# Editing a minibinder against sarcosine oxidase subunit gamma

Target sequence: MTPHIIPARNWPLENRLPLLATWPADRRNRLLDLSALPRFGLRGPGTTAWLIACGYPLPESMDHAIETDGMTIARLGAEEFVILADPIAGSPRLAQLRREWRDAPDPRGFDAYREESWCWLNLSGPAVPEALPLLTGIDSRIHVFGPGTVMQTRAMHMDAVLIRNERGGQPGLDMLFDIASSEYAADFIADILPDFGMGRLAG

Starting binder sequence: MSYNKKIIEKYKKEYRKEYKKYVKKNYGLEFDEKDFDEFLKYYLYMLNKHKLYGFSKKSYILLFRAILRKYFKEIKYR

The predicted pose of the binder on its target:
Amino acid sequence: MTPHIIPARNWPLENRLPLLATWPADRRNRLLDLSALPRFGLRGPGTTAWLIACGYPLPESMDHAIETDGMTIARLGAEEFVILADPIAGSPRLAQLRREWRDAPDPRGFDAYREESWCWLNLSGPAVPEALPLLTGIDSRIHVFGPGTVMQTRAMHMDAVLIRNERGGQPGLDMLFDIASSEYAADFIADILPDFGMGRLAG
Amino acid sequence: MSYNKKIIEKYKKEYRKEYKKYVKKNYGLEFDEKDFDEFLKYYLYMLNKHKLYGFSKKSYILLFRAILRKYFKEIKYR
């Protein structure tokens, strides 16, 4: 007998972390699994031009991020972007962007499959700056890694995109890495960052 | 000797100071060499479990403090 009915989309931490109805207002240190929230990755020829033509402001420099219209737009390369939904206010604009891209003629960039292939974890709270060196202690840039910047580096022994920001008026870090490493990352954070209470948000 | 045992020996004086300060401040306990050695086994286990090598001295001290808090809060004195 089949033990389970498999939903159309399962997230690796969905049975491990408590579900929260909304972003916590308590300003405590938190690790949140945001993998169920909308995100979109685009890369390749035509990406930058298409986004500009659609009226989206973009970071001018690589390894920078901006917050706009309920989205975080991070620039990972000359023609590569990751766009994250605002986990607090939501991002109807991101859903619109995905529809516009789907219907647009070439050149418009290529889907980088970030919603399908990547885990999205967020650390937030006053302890975030002190946690950064524990995530990537060998990359010395971590000591000067401030809001609005991106690091593409090894963290928790994985290739990761780290986006330094502020969430809910608190220091924040978005981390994106291979979805298959989700449980390992949760184990790492539970052991090494014990001051961060763990949870997840529904998509 | 494993790499992480060498790291522990390299910073053992600092770790002893951190342990002593922590247990006195948070639990009113005096330093006990056997208790410290027991914790160092747990700390070594955590360094090995998560392959935590190549860190700066500052980062190793931060790691020690974090694992020390986890140990006392979740293992020894929940």

The target was sarcosine oxidase subunit gamma from Alphaproteobacteria, possibly a single domain of it, and the design was a 78-residue minibinder. All structures were models, and every effect on binding was predicted from them rather than measured.

The site on the target combined nonpolar residues (Pro133, Leu134, Phe188 and Ile192) with the acidic Asp191 and Asp195 and a loop bearing His157. The binder met it with helix 2, helix 3 and the loop between them. Binder Met46, Lys49, His50 and Lys70 gathered around target Asp191, while binder Leu52, Leu63 and Ile67 lay against target Ile192.

## Step 1: I67L

Predicted affinity increased with I67L, in binder helix 3. The isoleucine had rested against target Ile192, whereas the leucine only grazed target Asp191 and Ile192, and binder Leu63 lost its packing with target Leu134. These lighter contacts did not explain the gain, although leucine generally suits a helix better than the beta-branched isoleucine. The variant became the working design.

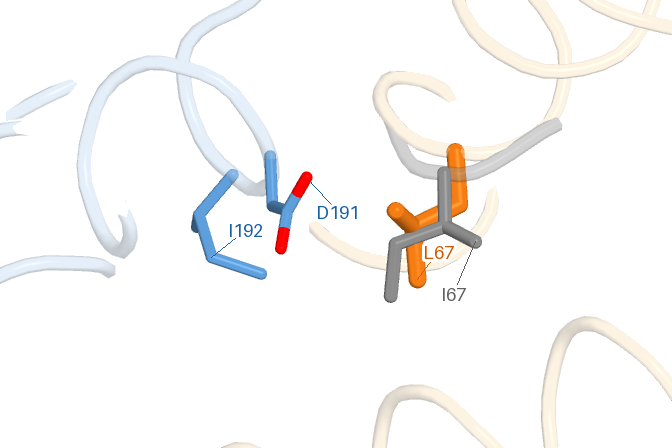
I67L beside target Asp191 and Ile192, with the old side chain in gray, the new one in orange and target residues in blue. These views use one predicted model apiece and draw its polar contacts as dashes; the text follows the consensus of the predictions, so the two can differ.

## Step 2: A66L

A66L, one position earlier in helix 3, ranked worse than the working design. The alanine had lightly touched target Ile192 and Pro194. Leucine also brushed target Leu134, Leu193 and Asp195 without settling against any of them, while binder Phe55 and Leu62 gained packing with target Leu134. The position may have had too little room for a bulky side chain, and the edit was dropped.

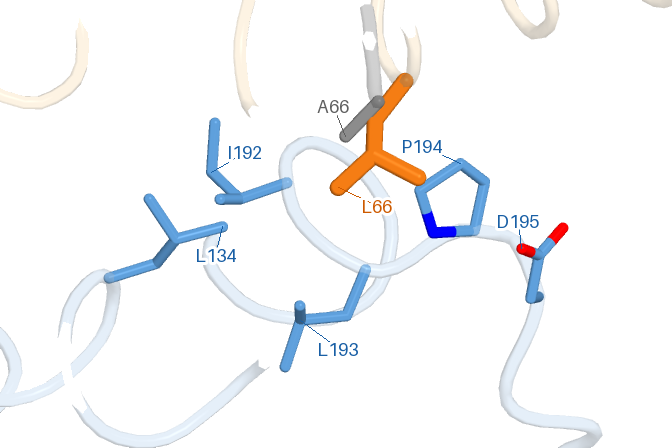
A66L with target Leu134 and Ile192 through Asp195.

## Step 3: H50N/S59A/K70S

The combination H50N/S59A/K70S was predicted to be severely damaging and was discarded. In helix 2, binder His50 had hydrogen-bonded to target Asp191 and lain against target Phe188 and Ile192. In helix 3, binder Lys70 had formed a salt bridge with the same aspartate, while Ser59 had only skimmed the surface. The variant could not be placed reliably on the target. Removing two partners of the aspartate was a plausible cause, but no single edit could be blamed.

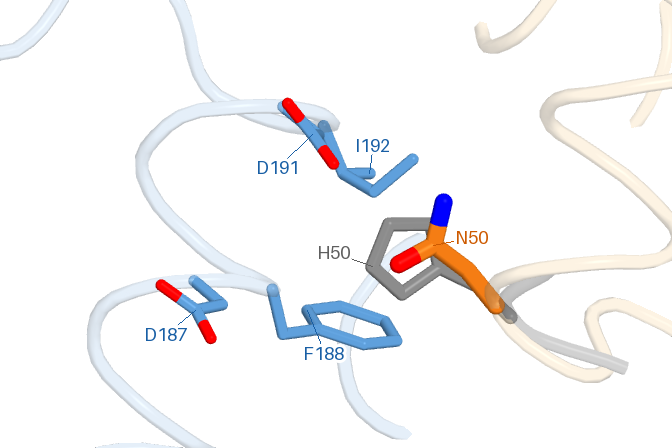
H50N, overlaid on the earlier design's pose, with target Asp187, Phe188, Asp191 and Ile192.

## Step 4: K49M/Y53K/G54P

With K49M/Y53K/G54P, predicted affinity decreased sharply, and the working design stood. Methionine could not replace the salt bridge from binder Lys49, in helix 2, to target Asp191. Binder loop residues Tyr53 and Gly54 had made only glancing contact around target Ile138, though proline could have restricted the loop's shape. No dependable binding pose emerged to separate these possibilities.

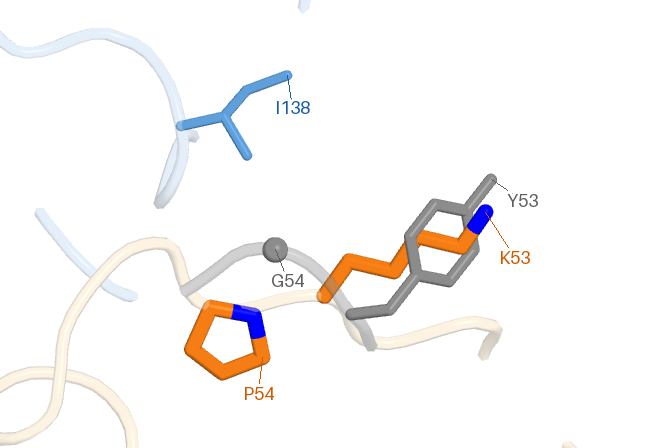
G54P and Y53K near target Ile138, with the variant superimposed on the earlier design's pose.

## Step 5: M46K/H50Y/K51G

M46K/H50Y/K51G, spanning helix 2 and the loop, ranked far worse and was set aside. Binder Lys46 added a salt bridge to target Asp191. Binder Tyr50 kept the histidine's contacts and also reached target Tyr184 and Asp187, and binder Gly51 preserved the backbone hydrogen bond to target His157. The interface looked richer, so the contacts gave no clear reason for the loss.

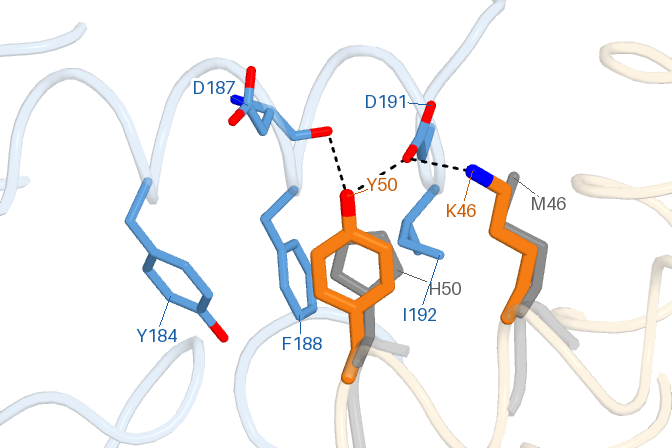
H50Y and M46K with target Tyr184, Asp187, Phe188, Asp191 and Ile192.

## Step 6: K49Y

The single edit K49Y was expected to reduce affinity greatly. It removed the positive charge that binder Lys49 had paired with target Asp191, and the modelled complex no longer had a trustworthy arrangement. Along with step 4, which also put a neutral residue here, this suggested that the salt bridge helped anchor helix 2. The lysine stayed.

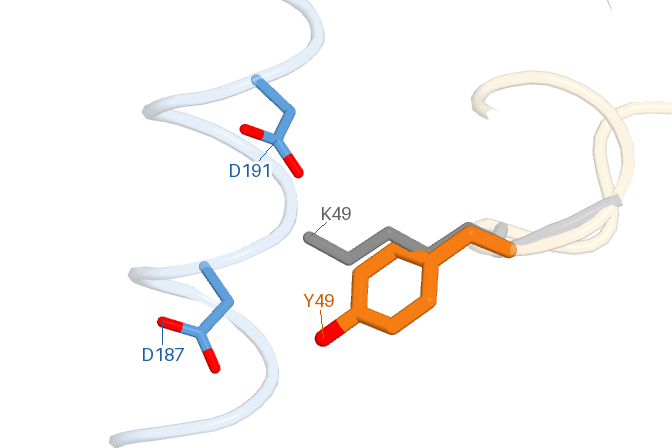
K49Y, placed on the earlier design's pose, beside target Asp187 and Asp191.

## Step 7: G54F/L62Y/L67A

G54F/L62Y/L67A brought a large decrease in predicted affinity and was not kept. Binder Phe54, in the loop, and Tyr62, in helix 3, both packed against target Leu134, and the tyrosine also against target Glu130, replacing faint contacts. Binder Ala67 lost the leucine's light touch on target Asp191 and Ile192. Either crowding by the new rings or the shortened side chain could have been responsible.

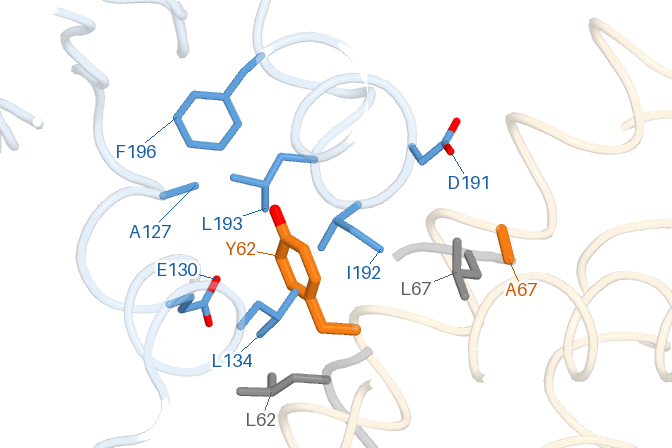
L62Y and L67A among target residues including Glu130, Leu134, Asp191 and Ile192.

## Step 8: M46K

On its own, M46K ranked far worse, so the methionine remained. Both side chains lay against target Asp191, and the lysine added a salt bridge to it. Binder Lys49 and Lys70 already paired with that aspartate, so another positive charge may have cost more in repulsion and lost hydration than it returned. This edit alone could have accounted for the result of step 5.

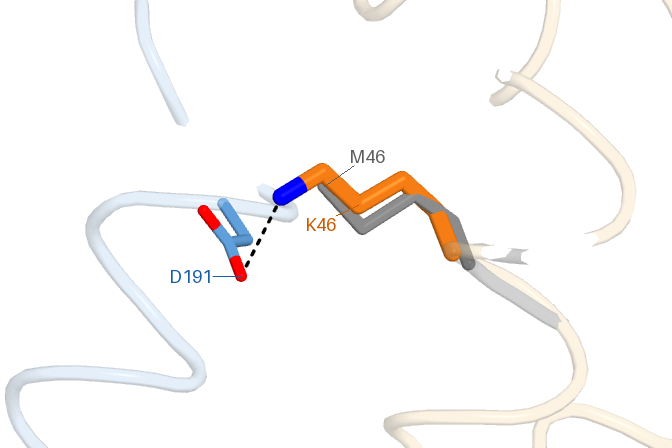
M46K next to target Asp191.

## Step 9: F55S

F55S, in the binder loop, was predicted to be highly damaging. The phenylalanine ring had lain against target Gly137, where the lack of a side chain lets a flat group approach the backbone. With serine, the binder's placement became uncertain. A small polar residue probably could not supply the same nonpolar cover or support for the loop, and binder Phe55 was retained.

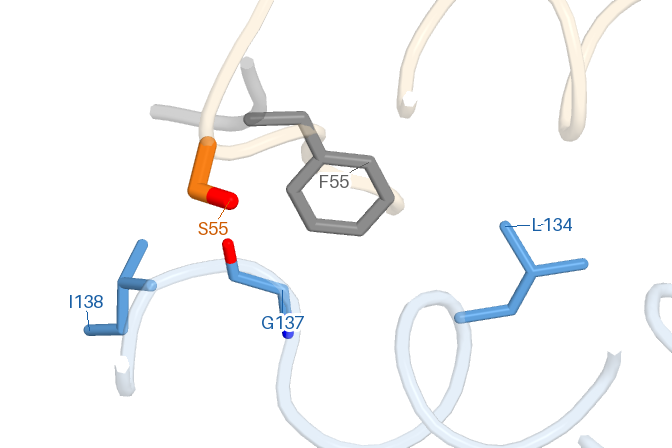
F55S, overlaid on the earlier design's pose, with target Leu134, Gly137 and Ile138.

## Step 10: K73R

K73R, in helix 3, was expected to enhance affinity. The lysine had made no lasting contact with the target, whereas arginine formed a salt bridge with target Asp195. Binder Phe55 also gained packing against target Leu134. Arginine's longer reach and broad guanidinium group probably suited this carboxylate at the edge of the site. The edit joined I67L in the working design.

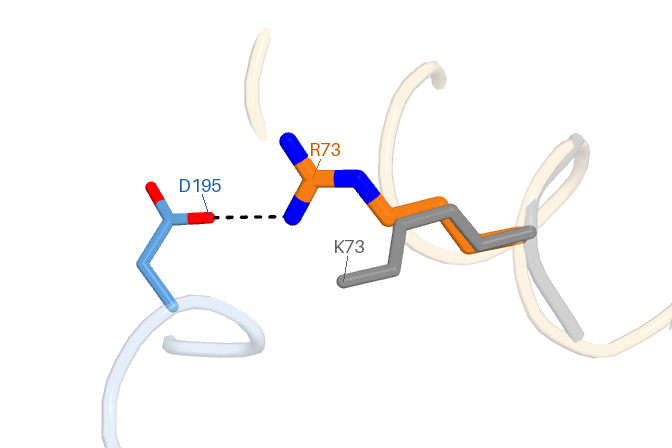
K73R beside target Asp195.

## Step 11: K51R/Y53M/S59Q

Predicted affinity increased with K51R/Y53M/S59Q, and all three edits were carried forward. Where serine had hardly reached the target, binder Gln59 hydrogen-bonded to the backbone of target Pro133 and Thr136 and lay against target Asp139. Binder Arg51 kept the lysine's contacts with target His157, and binder position 53 had no steady contact before or after. Binder Leu62 gained packing with target Pro133, while binder Phe55 lost it with target Leu134. The glutamine's longer reach was the most visible explanation, but it was not tested alone.

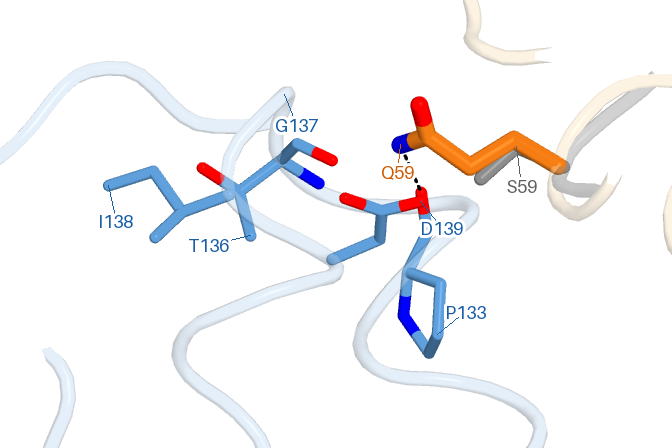
S59Q with target Pro133 and Thr136 through Asp139.

## Step 12: L63P

L63P ranked far worse than the working design and was rejected. Proline kept the leucine's contact with target Ile192 and added target Leu134, but its neighbours shifted. Binder Leu62 left target Pro133 for target Ala127, Ala131 and Leu193, and binder Gln59 lost its hydrogen bond to target Pro133 and its packing with target Asp139. Proline lacks the amide hydrogen needed for helical bonding, so it probably distorted helix 3.

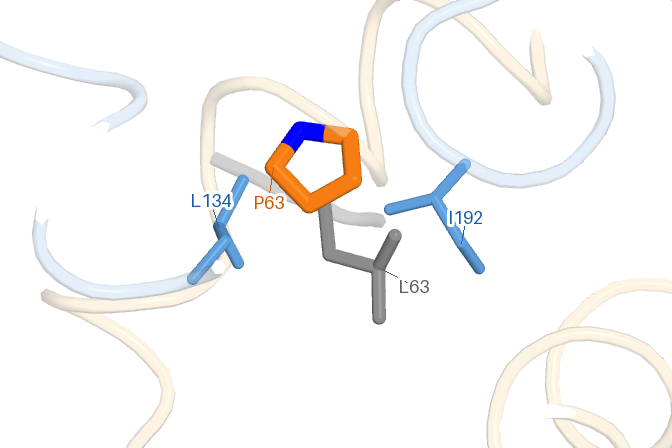
L63P with target Leu134 and Ile192, the old binder superimposed on the new pose.

## Step 13: H50I/Q59L/R73M

For H50I/Q59L/R73M, predicted affinity decreased steeply, and none of the edits was kept. Each put a nonpolar side chain where the binder had made a polar interaction: His50 with target Asp191, binder Gln59 with the target backbone, and binder Arg73 with target Asp195. Those losses offered a likely reason, although no reliable pose was obtained and their shares remained unknown.

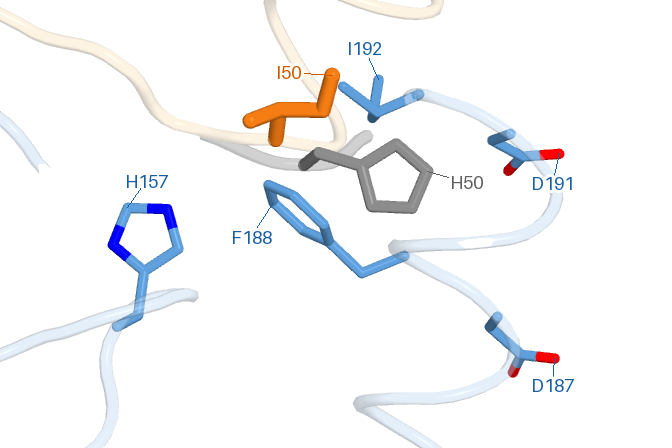
H50I, set on the earlier design's pose, with target His157, Asp187, Phe188, Asp191 and Ile192.

## Step 14: H50R/L62Y/E74V

H50R/L62Y/E74V was predicted to be very damaging, leaving the working design unchanged. Binder His50 had sat against target Phe188, Asp191 and Ile192, and binder Leu62 against target Glu130 and Pro133, while binder Glu74, in helix 3, had just grazed target Pro194. The new contacts could not be assigned with confidence. Arginine may have brought excess positive charge near target Asp191, but L62Y had also appeared in the poorly ranked step 7.

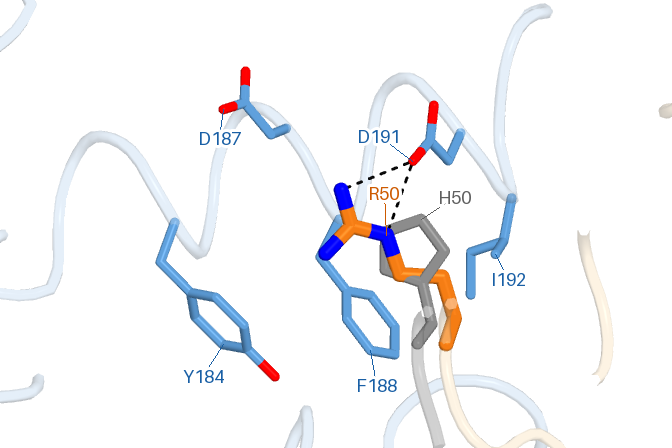
H50R with target Tyr184, Asp187, Phe188, Asp191 and Ile192.

## Step 15: L62W

L62W was predicted to be tolerated, ranking about level with the working design. Tryptophan kept the contact with target Glu130 and exchanged target Pro133 for Leu134 and Leu193. Binder Phe55, Gln59 and Ala66 each gained some packing, but the glutamine lost its hydrogen bond to target Pro133 and its contact with target Asp139. Gains and losses may have cancelled, and the leucine stayed.

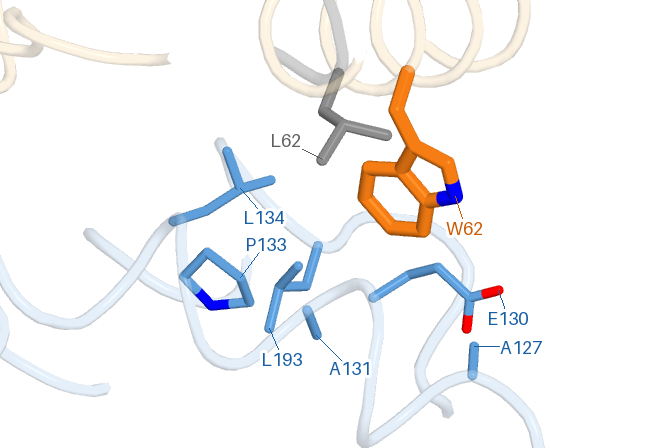
L62W among target Ala127, Glu130, Ala131, Pro133, Leu134 and Leu193.

## Step 16: M46N

The helix 2 edit M46N was expected to reduce affinity and was dropped. Methionine had packed against target Asp191, whereas the shorter asparagine only brushed target Asp191 and Ile192. Binder Gln59 and Arg69 lost packing with target Asp139 and Asp195, respectively, though binder Phe55 regained target Leu134. Taken with M46K, this suggested that the position suited a long, uncharged side chain.

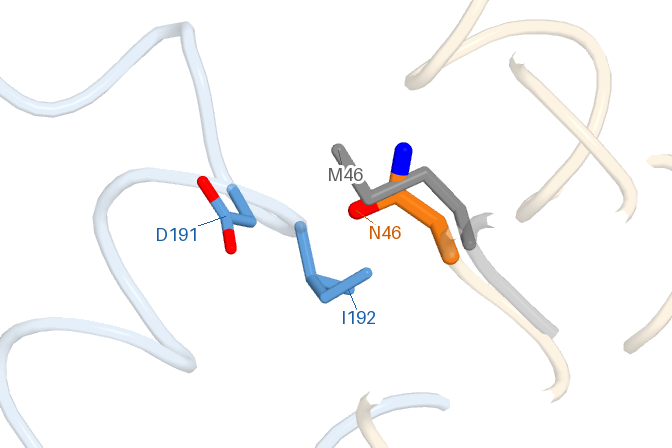
M46N beside target Asp191 and Ile192.

## Step 17: H50Y/G54Y/A66S

H50Y/G54Y/A66S ranked better and became the working design. Binder Tyr50 retained the histidine's interactions, extended its ring to target Tyr184 and Asp187, and hydrogen-bonded to the latter's backbone. Binder Ser66 replaced the alanine's faint contacts with a hydrogen bond to the backbone of target Ile192. Binder Tyr54, like the glycine, made no steady contact, and binder Gln59 lost its packing with target Asp139. The new contacts plausibly helped, though no edit was isolated. The result also supported the view that H50Y had not caused the loss in step 5.

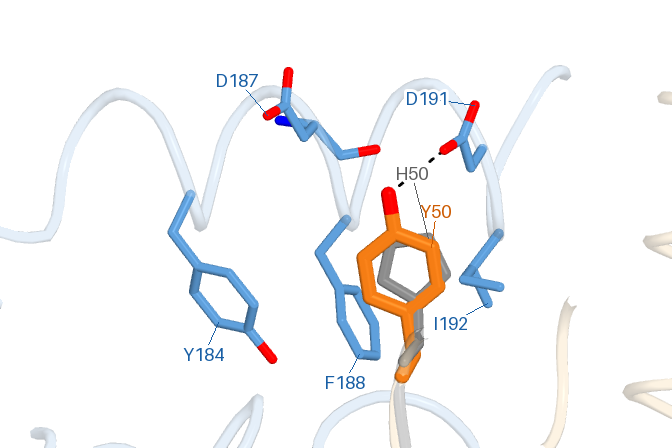
H50Y with target Tyr184, Asp187, Phe188, Asp191 and Ile192.

## The best design

The design from step 17 was the best overall. It carried H50Y/K51R/Y53M/G54Y/S59Q/A66S/I67L/K73R, ranked far better than the start and had a confidently predicted interface.

Final binder sequence: MSYNKKIIEKYKKEYRKEYKKYVKKNYGLEFDEKDFDEFLKYYLYMLNKYRLMYFSKKQYILLFRSLLRKYFREIKYR

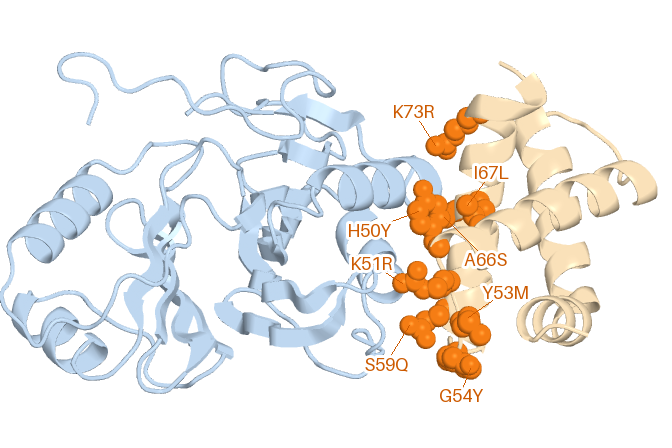
The whole final complex, with the target in pale blue, the binder in pale orange and side chains that differ from the start as orange spheres.

## What this target wants from a binder

The predictions favored an interface centred on target Asp191 and Ile192. Around the aspartate, the preferred binder had lysines at 49 and 70, a long neutral methionine at 46, and a hydrogen-bonding aromatic residue at 50, whose ring also covered target Phe188. Binder leucines at 52, 63 and 67 surrounded target Ile192, with a small residue at binder position 66, where serine could bond to the target backbone.

Toward the edges, the best-ranked designs paired binder Arg69 and Arg73 with target Asp195, held binder Gln59 near the backbone of target Pro133, and kept backbone hydrogen bonds from binder positions 50 and 51 to target His157. Binder position 55 favored phenylalanine over serine, and position 62 accepted leucine or tryptophan.

On the binder, the predictions argued against lysine or asparagine at 46, losing the charge at 49, proline at 63 and added bulk at 66. Asparagine, isoleucine or arginine at 50 and tyrosine at 62 were also suspect, though seen only alongside other edits. Extra contacts alone were a poor guide: a new salt bridge raised predicted affinity at target Asp195, but lowered it at the already well-paired target Asp191.